# Mutating a minibinder against a DUF507 protein

The target was a DUF507 domain-containing protein from Acidobacteriota, possibly a single domain of it: MRLSRDKVNQLAHAVTDAVAGLDEVEFVEDRNTIRLEVRKILEELLMQEARIDQAARQKIESQRRTIIEGSEEWSILYRKYYNEEVKKLGL

The starting design was a 78-residue minibinder: EEEEEEEEEERRRLLVAFELVKPQLASKVKKLLRDDDDDDDDEEAERFLKKLVSKVLIRLVFGKYGIKIKLKEEEEEQ

Co-folded model of the target and the binder:
């Protein structure tokens, strides 16, 4: 799933606001600096997910025959290749 | 060496505190997805986004970005 830039920004605000609301914690950096770091982490994690998805899809497409997305076979292979890519990256 | 143990304990306590925000963030995730789609695939997207949020919280505690979120100190009595 891809997130729009606006949704990534909304999620970064939501995370920062929730953490700021904890009575147990305080920020030693200004809140906007923390939010920008949250957004950067989100973007990095989304980029990593996109790379894993692309790698899994490329392995399915490398099969001798066409395997139709949405089929049961496609789903089984996607999950297999997805998990292999995660393991290869040490995730 | 005493400073390292205090930092590890603080990080562990931060992770525990961050578990308290996950239900609130799950609600926000649902609202974000509802605005885009009437599609029934929301469960898979919701699970993905909840995992993403959990990873963000872990990265804030242990991250290389130098973010400083600390537990509040107890007030000293005089």
């Amino acid at each position: 799933m891809r997130l729009s830039r606006d949704k990534v920004n909304q999620l970064a605000h939501a995370v920062t606001d929730a953490v700021a609301g904890l009575d147990e914690v305080e920020f030693v950096e200004d809140r906007n600096t923390i939010r920008l770091e949250v957004r950067k982490i989100l973007e990095e994690l989304l980029m990593q997910e996109a790379r894993i998805d692309q790698a899994a899809r490329q392995k399915i497409e490398s099969q001798r025959r066409t395997i139709i997305e949405g089929s049961e076979e496609w789903s089984i292979l996607y999950r297999k290749y997805y998990n292999e890519e995660v393991k290869k990256l040490g995730l | 060496e005493e400073e390292e143990e205090e930092e590890e304990e603080e990080r562990r306590r931060l992770l525990v505190a961050f578990e308290l925000v996950k239900p609130q963030l799950a609600s926000k995730v649902k609202k974000l997805l509802r605005d885009d789609d009437d599609d029934d695939d929301d469960e898979e997207a919701e699970r993905f986004l909840k995992k993403l949020v959990s990873k963000v919280l872990i990265r804030l505690v242990f991250g290389k970005y130098g973010i400083k979120i600390k537990l509040k100190e107890e007030e000293e009595e005089q």

The site was a largely hydrophobic surface between target helices, bordered by an acidic loop and strand running from Asp23 to Glu29. The binder's first helix lay along target Lys7 to Leu22, its second covered target Val38 to Glu49, and a short strand paired with the target's strand. All structures and effects on binding here are a prediction model's estimates, not measurements.

## Design 1: K68R

K68R scored below the starting design. In the binder's strand, arginine kept the lysine's backbone hydrogen bond to target Val28, but rested against that valine instead of target Glu29. Binder Gln24, Ala45 and Leu49 also lost their contacts, which may have mattered more than this conservative exchange itself.

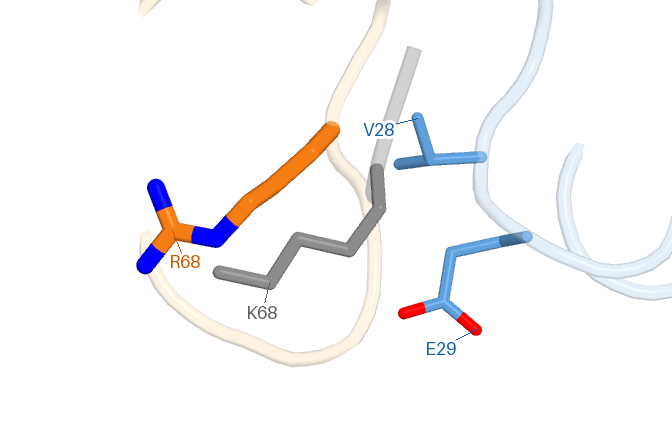
K68R beside target Val28 and Glu29, with the old side chain gray, the new one orange and target residues blue. The close-ups each come from a single predicted structure, whose polar contacts are dashed; the discussion ignores those that don't recur across predictions.

## Design 2: F48W + I69G

F48W + I69G was expected to reduce affinity. In the second helix, Trp48 retained target Leu46 and traded target Glu49 for Met1 and Leu3. In the strand, Ile69 had nestled among target Val19, Val25, Phe27 and Ile34, whereas glycine only grazed target Glu24. Losing that hydrophobic anchor was a plausible cause, although neither mutation was tested alone.

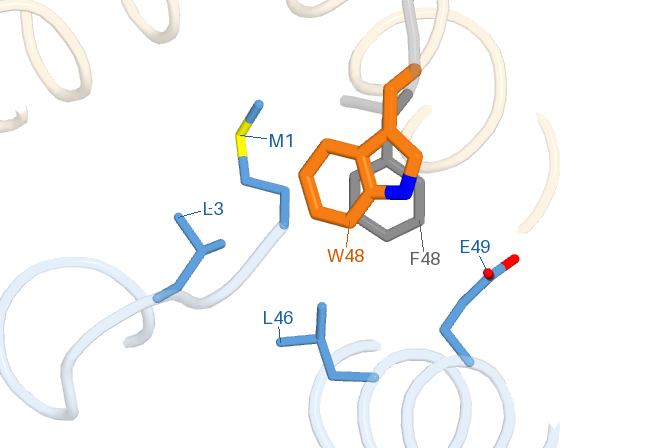
F48W with target Met1, Leu3, Leu46 and Glu49.

## Design 3: L25V + K72Y

L25V + K72Y underperformed the starting design in silico. Leu25, in the first helix, had spanned target Ala14, Val15 and Ala18; the shorter valine reached only Val15. Beyond the strand, Tyr72 gave up the lysine's hold on target Asp23 to Glu26, including hydrogen bonds to the backbone. Either loss could have been responsible.

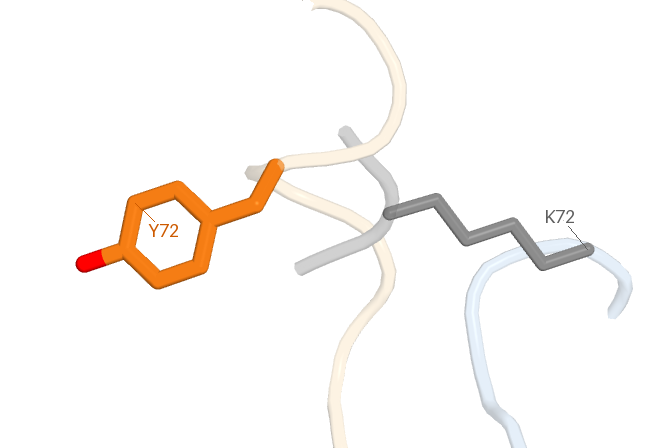
K72Y, with the old binder laid onto the new pose and no target residue close enough to draw.

## Design 4: L20R + L32I

L20R + L32I was expected to enhance affinity and became the best design so far. Both mutations lay in the first helix. Arg20 still touched target Leu22 and added a salt bridge to target Glu24, which binder Ala17 now also contacted. Ile32 preserved the leucine's contacts with target Lys7, Gln10 and Leu11. A positive charge beside the acidic loop was the more obvious explanation, but the pair was never separated.

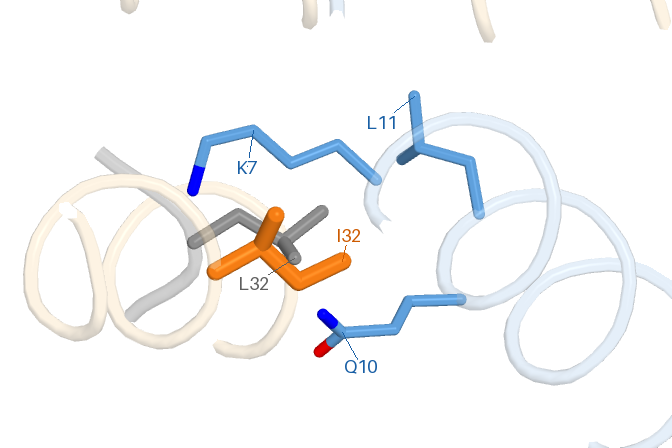
L32I against target Lys7, Gln10 and Leu11.

## Design 5: V21W

V21W scored far below Design 4. The small valine had fitted against target Ala18 and Leu22. Tryptophan kept Leu22, reached target Val25 and hydrogen-bonded to target Glu24, but left Ala18, while binder Ala17, Arg20 and Gln24 all lost contacts. The indole was probably too large to let the first helix sit closely.

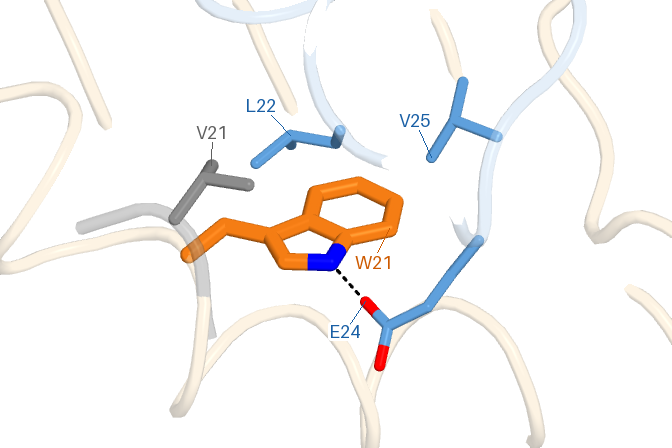
V21W near target Leu22, Glu24 and Val25, with the old binder laid onto the new pose.

## Design 6: F18A + Q24E

F18A + Q24E was computed to be unfavorable relative to Design 4. In the first helix, Phe18 had covered target Val19 and Leu22, and Gln24 had touched target Ala18. Neither replacement maintained a contact. Uncovering hydrophobic surface and bringing a carboxylate toward an acidic region could both have contributed.

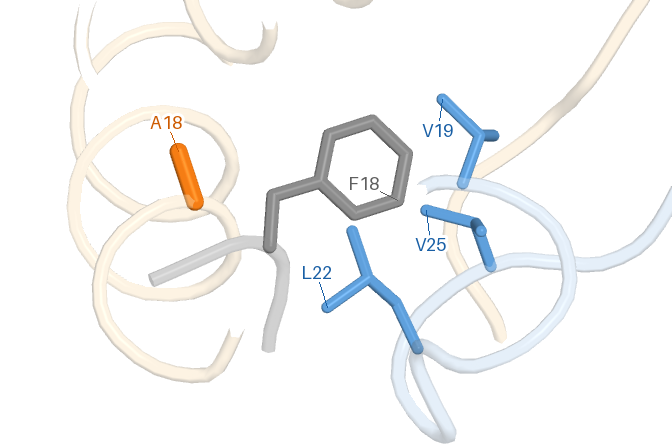
F18A near target Val19, Leu22 and Val25.

## Design 7: A17V

A17V scored about level with Design 4 and was not kept. Valine retained the alanine's contact with target Glu24 and added target Leu22, while binder Val53 lost target Val15. The extra bulk in the first helix was apparently tolerated here, without benefit.

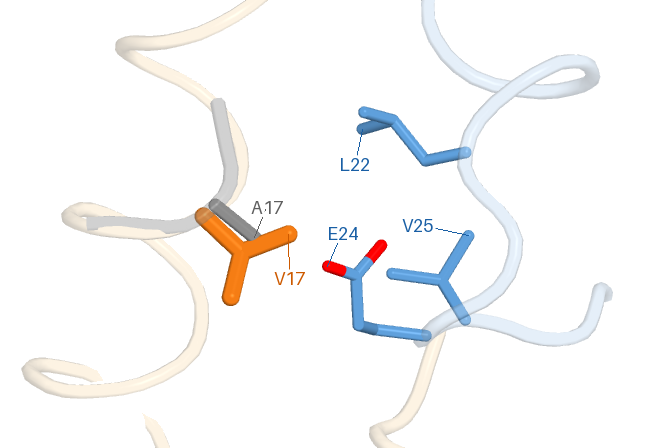
A17V with target Leu22, Glu24 and Val25.

## Design 8: Y65G

Y65G was computed to be roughly neutral, and Design 4 stood. The tyrosine, in the loop before the strand, had leaned on target Glu37; glycine made no lasting contact. The ring therefore seemed to contribute little in this background.

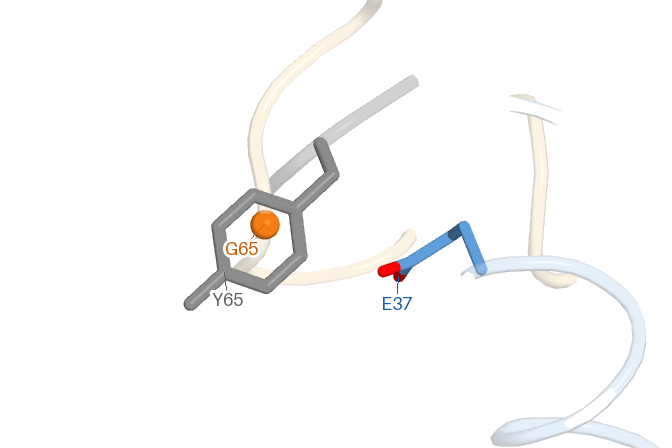
Y65G beside target Glu37.

## Design 9: A45M

A45M was expected to leave affinity about unchanged and was set aside. In the second helix, alanine had touched target Met1, whereas methionine merely brushed target Leu3. The longer side chain seemed to find no pocket at the target's N-terminus.

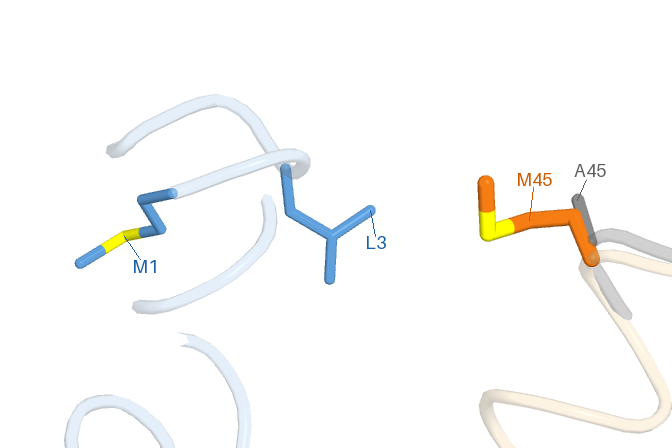
A45M near target Met1 and Leu3.

## Design 10: L49F

L49F underperformed Design 4 in silico. One turn further along the second helix, phenylalanine kept the leucine's contact with target Leu3 and added target Met1. However, binder Ala45 lost Met1, and binder Gln24 and Val53 lost target Ala18 and Val15, respectively. The rigid ring may have displaced its neighbors.

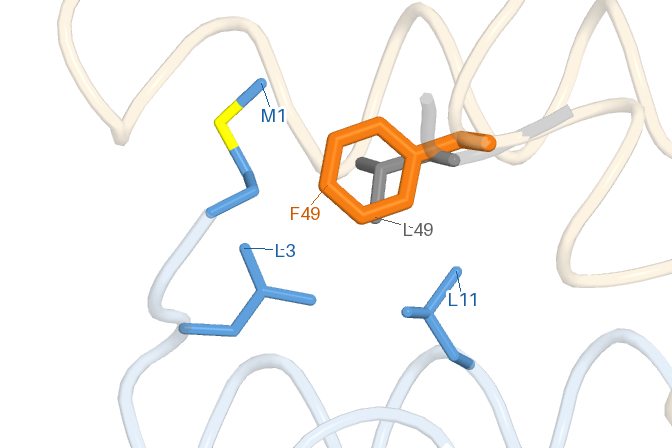
L49F with target Met1, Leu3 and Leu11.

## Design 11: K68R

K68R outperformed Design 4 in silico and was carried forward alongside L20R + L32I. This time the binder's strand slid by two residues. The backbone at position 68 paired with target Glu26 instead of Val28, although the arginine still lay against Val28. Binder Gly66 took over the hydrogen bond to Val28, and Ile67 replaced Ile69 against target Phe27, also reaching target Val19.

The new register may have fitted better. Since the same mutation had scored below its parent in Design 1, its value evidently depended on the surrounding sequence.

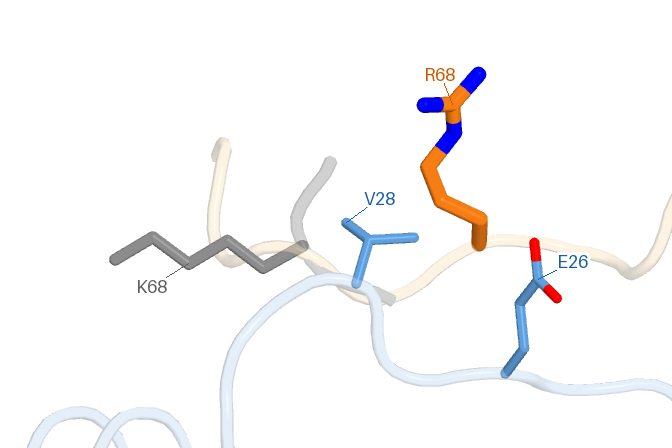
K68R with target Glu26 and Val28, with the old binder laid onto the new pose.

## Design 12: E44R

E44R scored below Design 11, now the best design so far. Neither glutamate nor arginine at this second-helix position engaged the target consistently. The strand returned to its earlier register, with Arg68 opposite target Val28, but local contacts did not explain how a distant charge reversal could cause this.

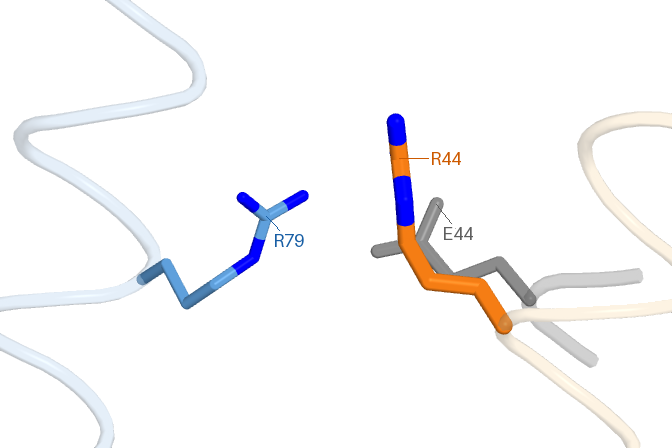
E44R and target Arg79.

## Design 13: E44R + G66M

E44R + G66M was computed to be strongly unfavorable. Arg44 now formed a salt bridge with target Glu49 and touched target Tyr82. In the loop before the strand, Met66 kept the glycine's backbone bond to target Val28, added one to target Glu29, and lay against Glu29 and target Thr33, Ile34 and Glu37. These gains came with losses: binder Lys28 left target Ala14, and Leu49 left target Met1 and Leu3.

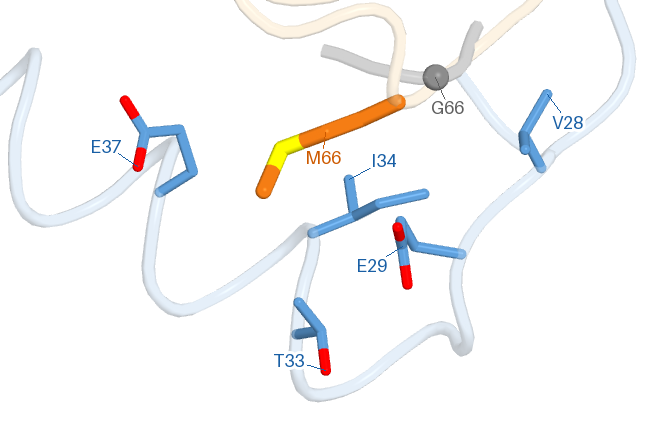
G66M among target Val28, Glu29, Thr33, Ile34 and Glu37.

## Design 14: V61T + G66M

V61T + G66M was expected to reduce affinity sharply. Position 61, in the second helix, stayed clear of the target as either residue. Met66 again bonded to the backbone of target Val28 and Glu29 and touched target Thr33 and Glu37. Binder Phe18 lost target Val19 and Leu22, and Ala17 lost target Glu24, suggesting a disturbed first helix.

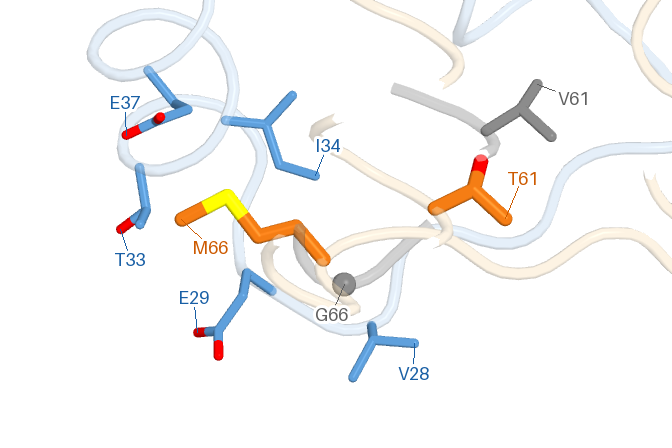
G66M + V61T, with target Val28, Glu29, Thr33, Ile34 and Glu37.

## Design 15: G66M

G66M alone scored far below Design 11, so it could account for both preceding results. Methionine made the same contacts as in Design 13. Binder Tyr65 lost target Glu37 and Ile41, and binder Lys64 approached the like-charged target Lys40. Glycine probably allowed a loop conformation that methionine could not, whatever contacts the larger residue added.

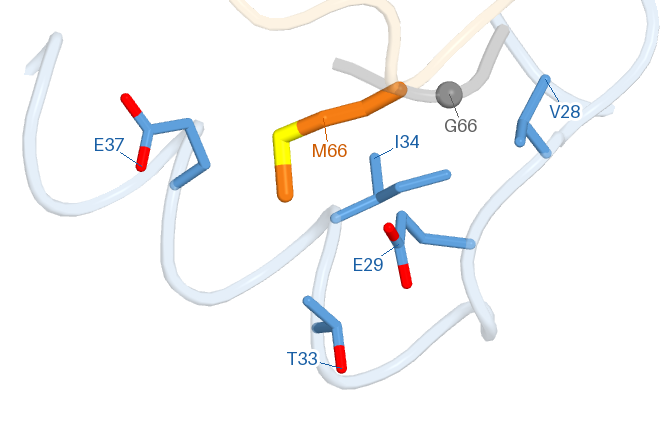
G66M with target Val28, Glu29, Thr33, Ile34 and Glu37.

## Design 16: A17V

A17V underperformed Design 11 by a wide margin in silico. As in Design 7, valine added target Leu22 to the contact with target Glu24, but here the binder's pose shifted. Arg68 returned to target Val28 and formed a salt bridge with target Glu29, while Gly66 lost its backbone bond. Bulk that had been tolerated earlier appeared to conflict with the newer arrangement.

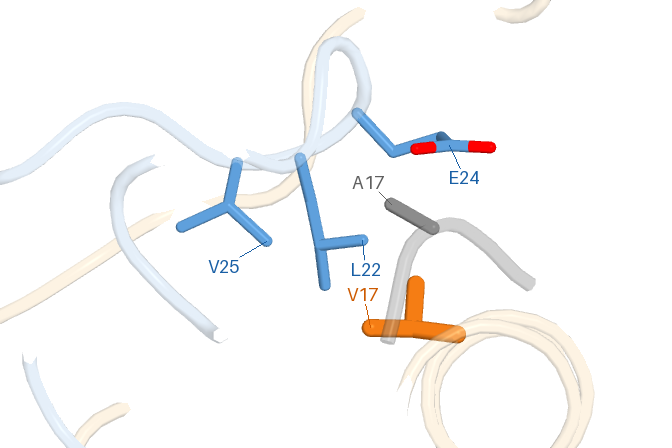
A17V beside target Leu22, Glu24 and Val25.

## Design 17: L52V

L52V was computed to be unfavorable. From the middle of the second helix, leucine had reached target Leu42, Leu45 and Leu46; valine reached only Leu45. The strand also slipped back to its earlier register. Valine was probably too short for this leucine-rich patch, and it is also a poorer helix former.

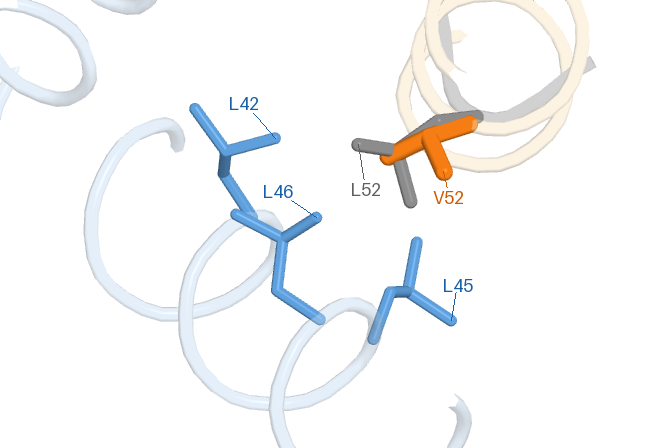
L52V facing target Leu42, Leu45 and Leu46.

## Design 18: L33I + E44R

L33I + E44R scored about the same as Design 11 and was not retained. Neither position 33, in the first helix, nor position 44 held the target before or after mutation. The contacts did not show why the penalty seen with E44R alone was absent.

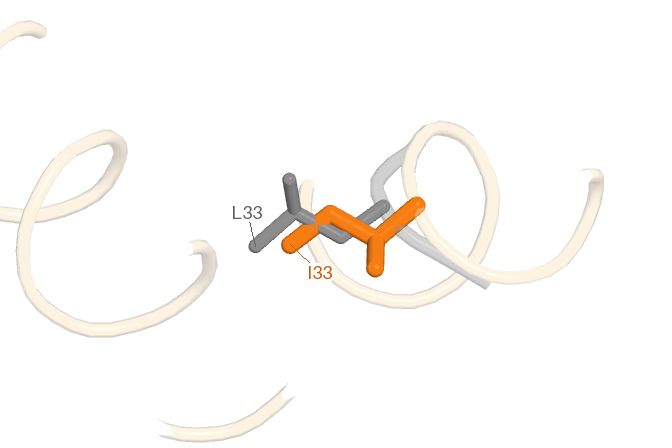
L33I, with no target residue close enough to draw.

## Design 19: D35E + E44R

D35E + E44R was expected to reduce affinity greatly. At the end of the first helix, Asp35 had only skimmed target Lys7 and Gln10. The longer glutamate hydrogen-bonded to Gln10 but approached target Asp6, while Arg44 remained unengaged. Binder Ile32 lost its backbone hydrogen bond to target Lys7, and the strand reverted. Repulsion from Asp6 may have contributed, although D35E was not tested alone.

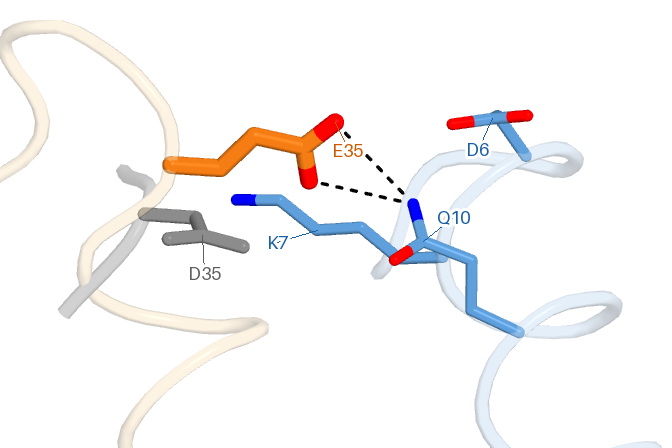
D35E near target Asp6, Lys7 and Gln10.

## What the target wants from a binder

The best design overall was Design 11, carrying L20R + L32I + K68R. It scored far above the starting design, and its interface was predicted with confidence.

Its sequence was: EEEEEEEEEERRRLLVAFERVKPQLASKVKKILRDDDDDDDDEEAERFLKKLVSKVLIRLVFGKYGIRIKLKEEEEEQ

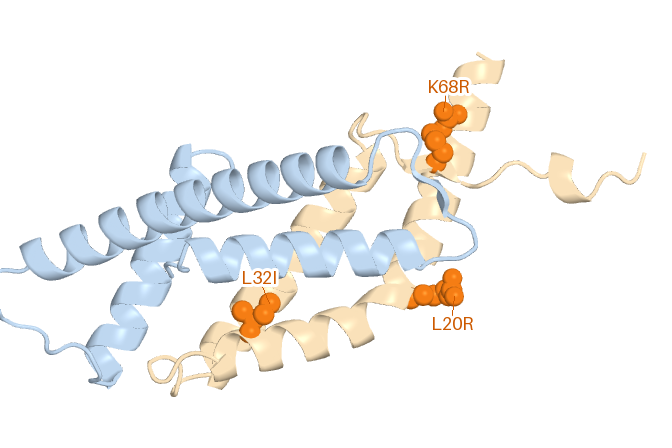
The final complex, with the target pale blue, the binder pale orange and side chains that differ from the start as orange spheres.

The predictions favored closely fitted hydrophobic side chains on both binder helices. In the first, Phe18, Val21, Leu25 and Ile32 covered the target from Leu11 to Leu22, with a compact residue preferred at 21 and alanine at 17. In the second, leucine was preferred at 49 and 52, facing the target's N-terminus and leucine-rich patch. Binder Phe48, Val56 and Leu60 completed that face, although their individual contributions were not isolated.

Around this core, the modelled interface paired opposite charges: binder Arg20 with target Glu24, Asp36 with target Lys7, and Arg59 with target Glu44. Along the target's strand, the predictions favored backbone pairing through binder Gly66, Arg68 and Lys70, with hydrophobic Ile67 set against target Val19, Phe27 and Ile34.

They argued against added bulk at binder positions 17, 21, 49 and 66, against shortening Leu52 and, less certainly, against extending an acidic side chain toward target Asp6. Extra contacts alone did not predict tighter binding, and a mutation's computed effect could change once the rest of the binder had changed.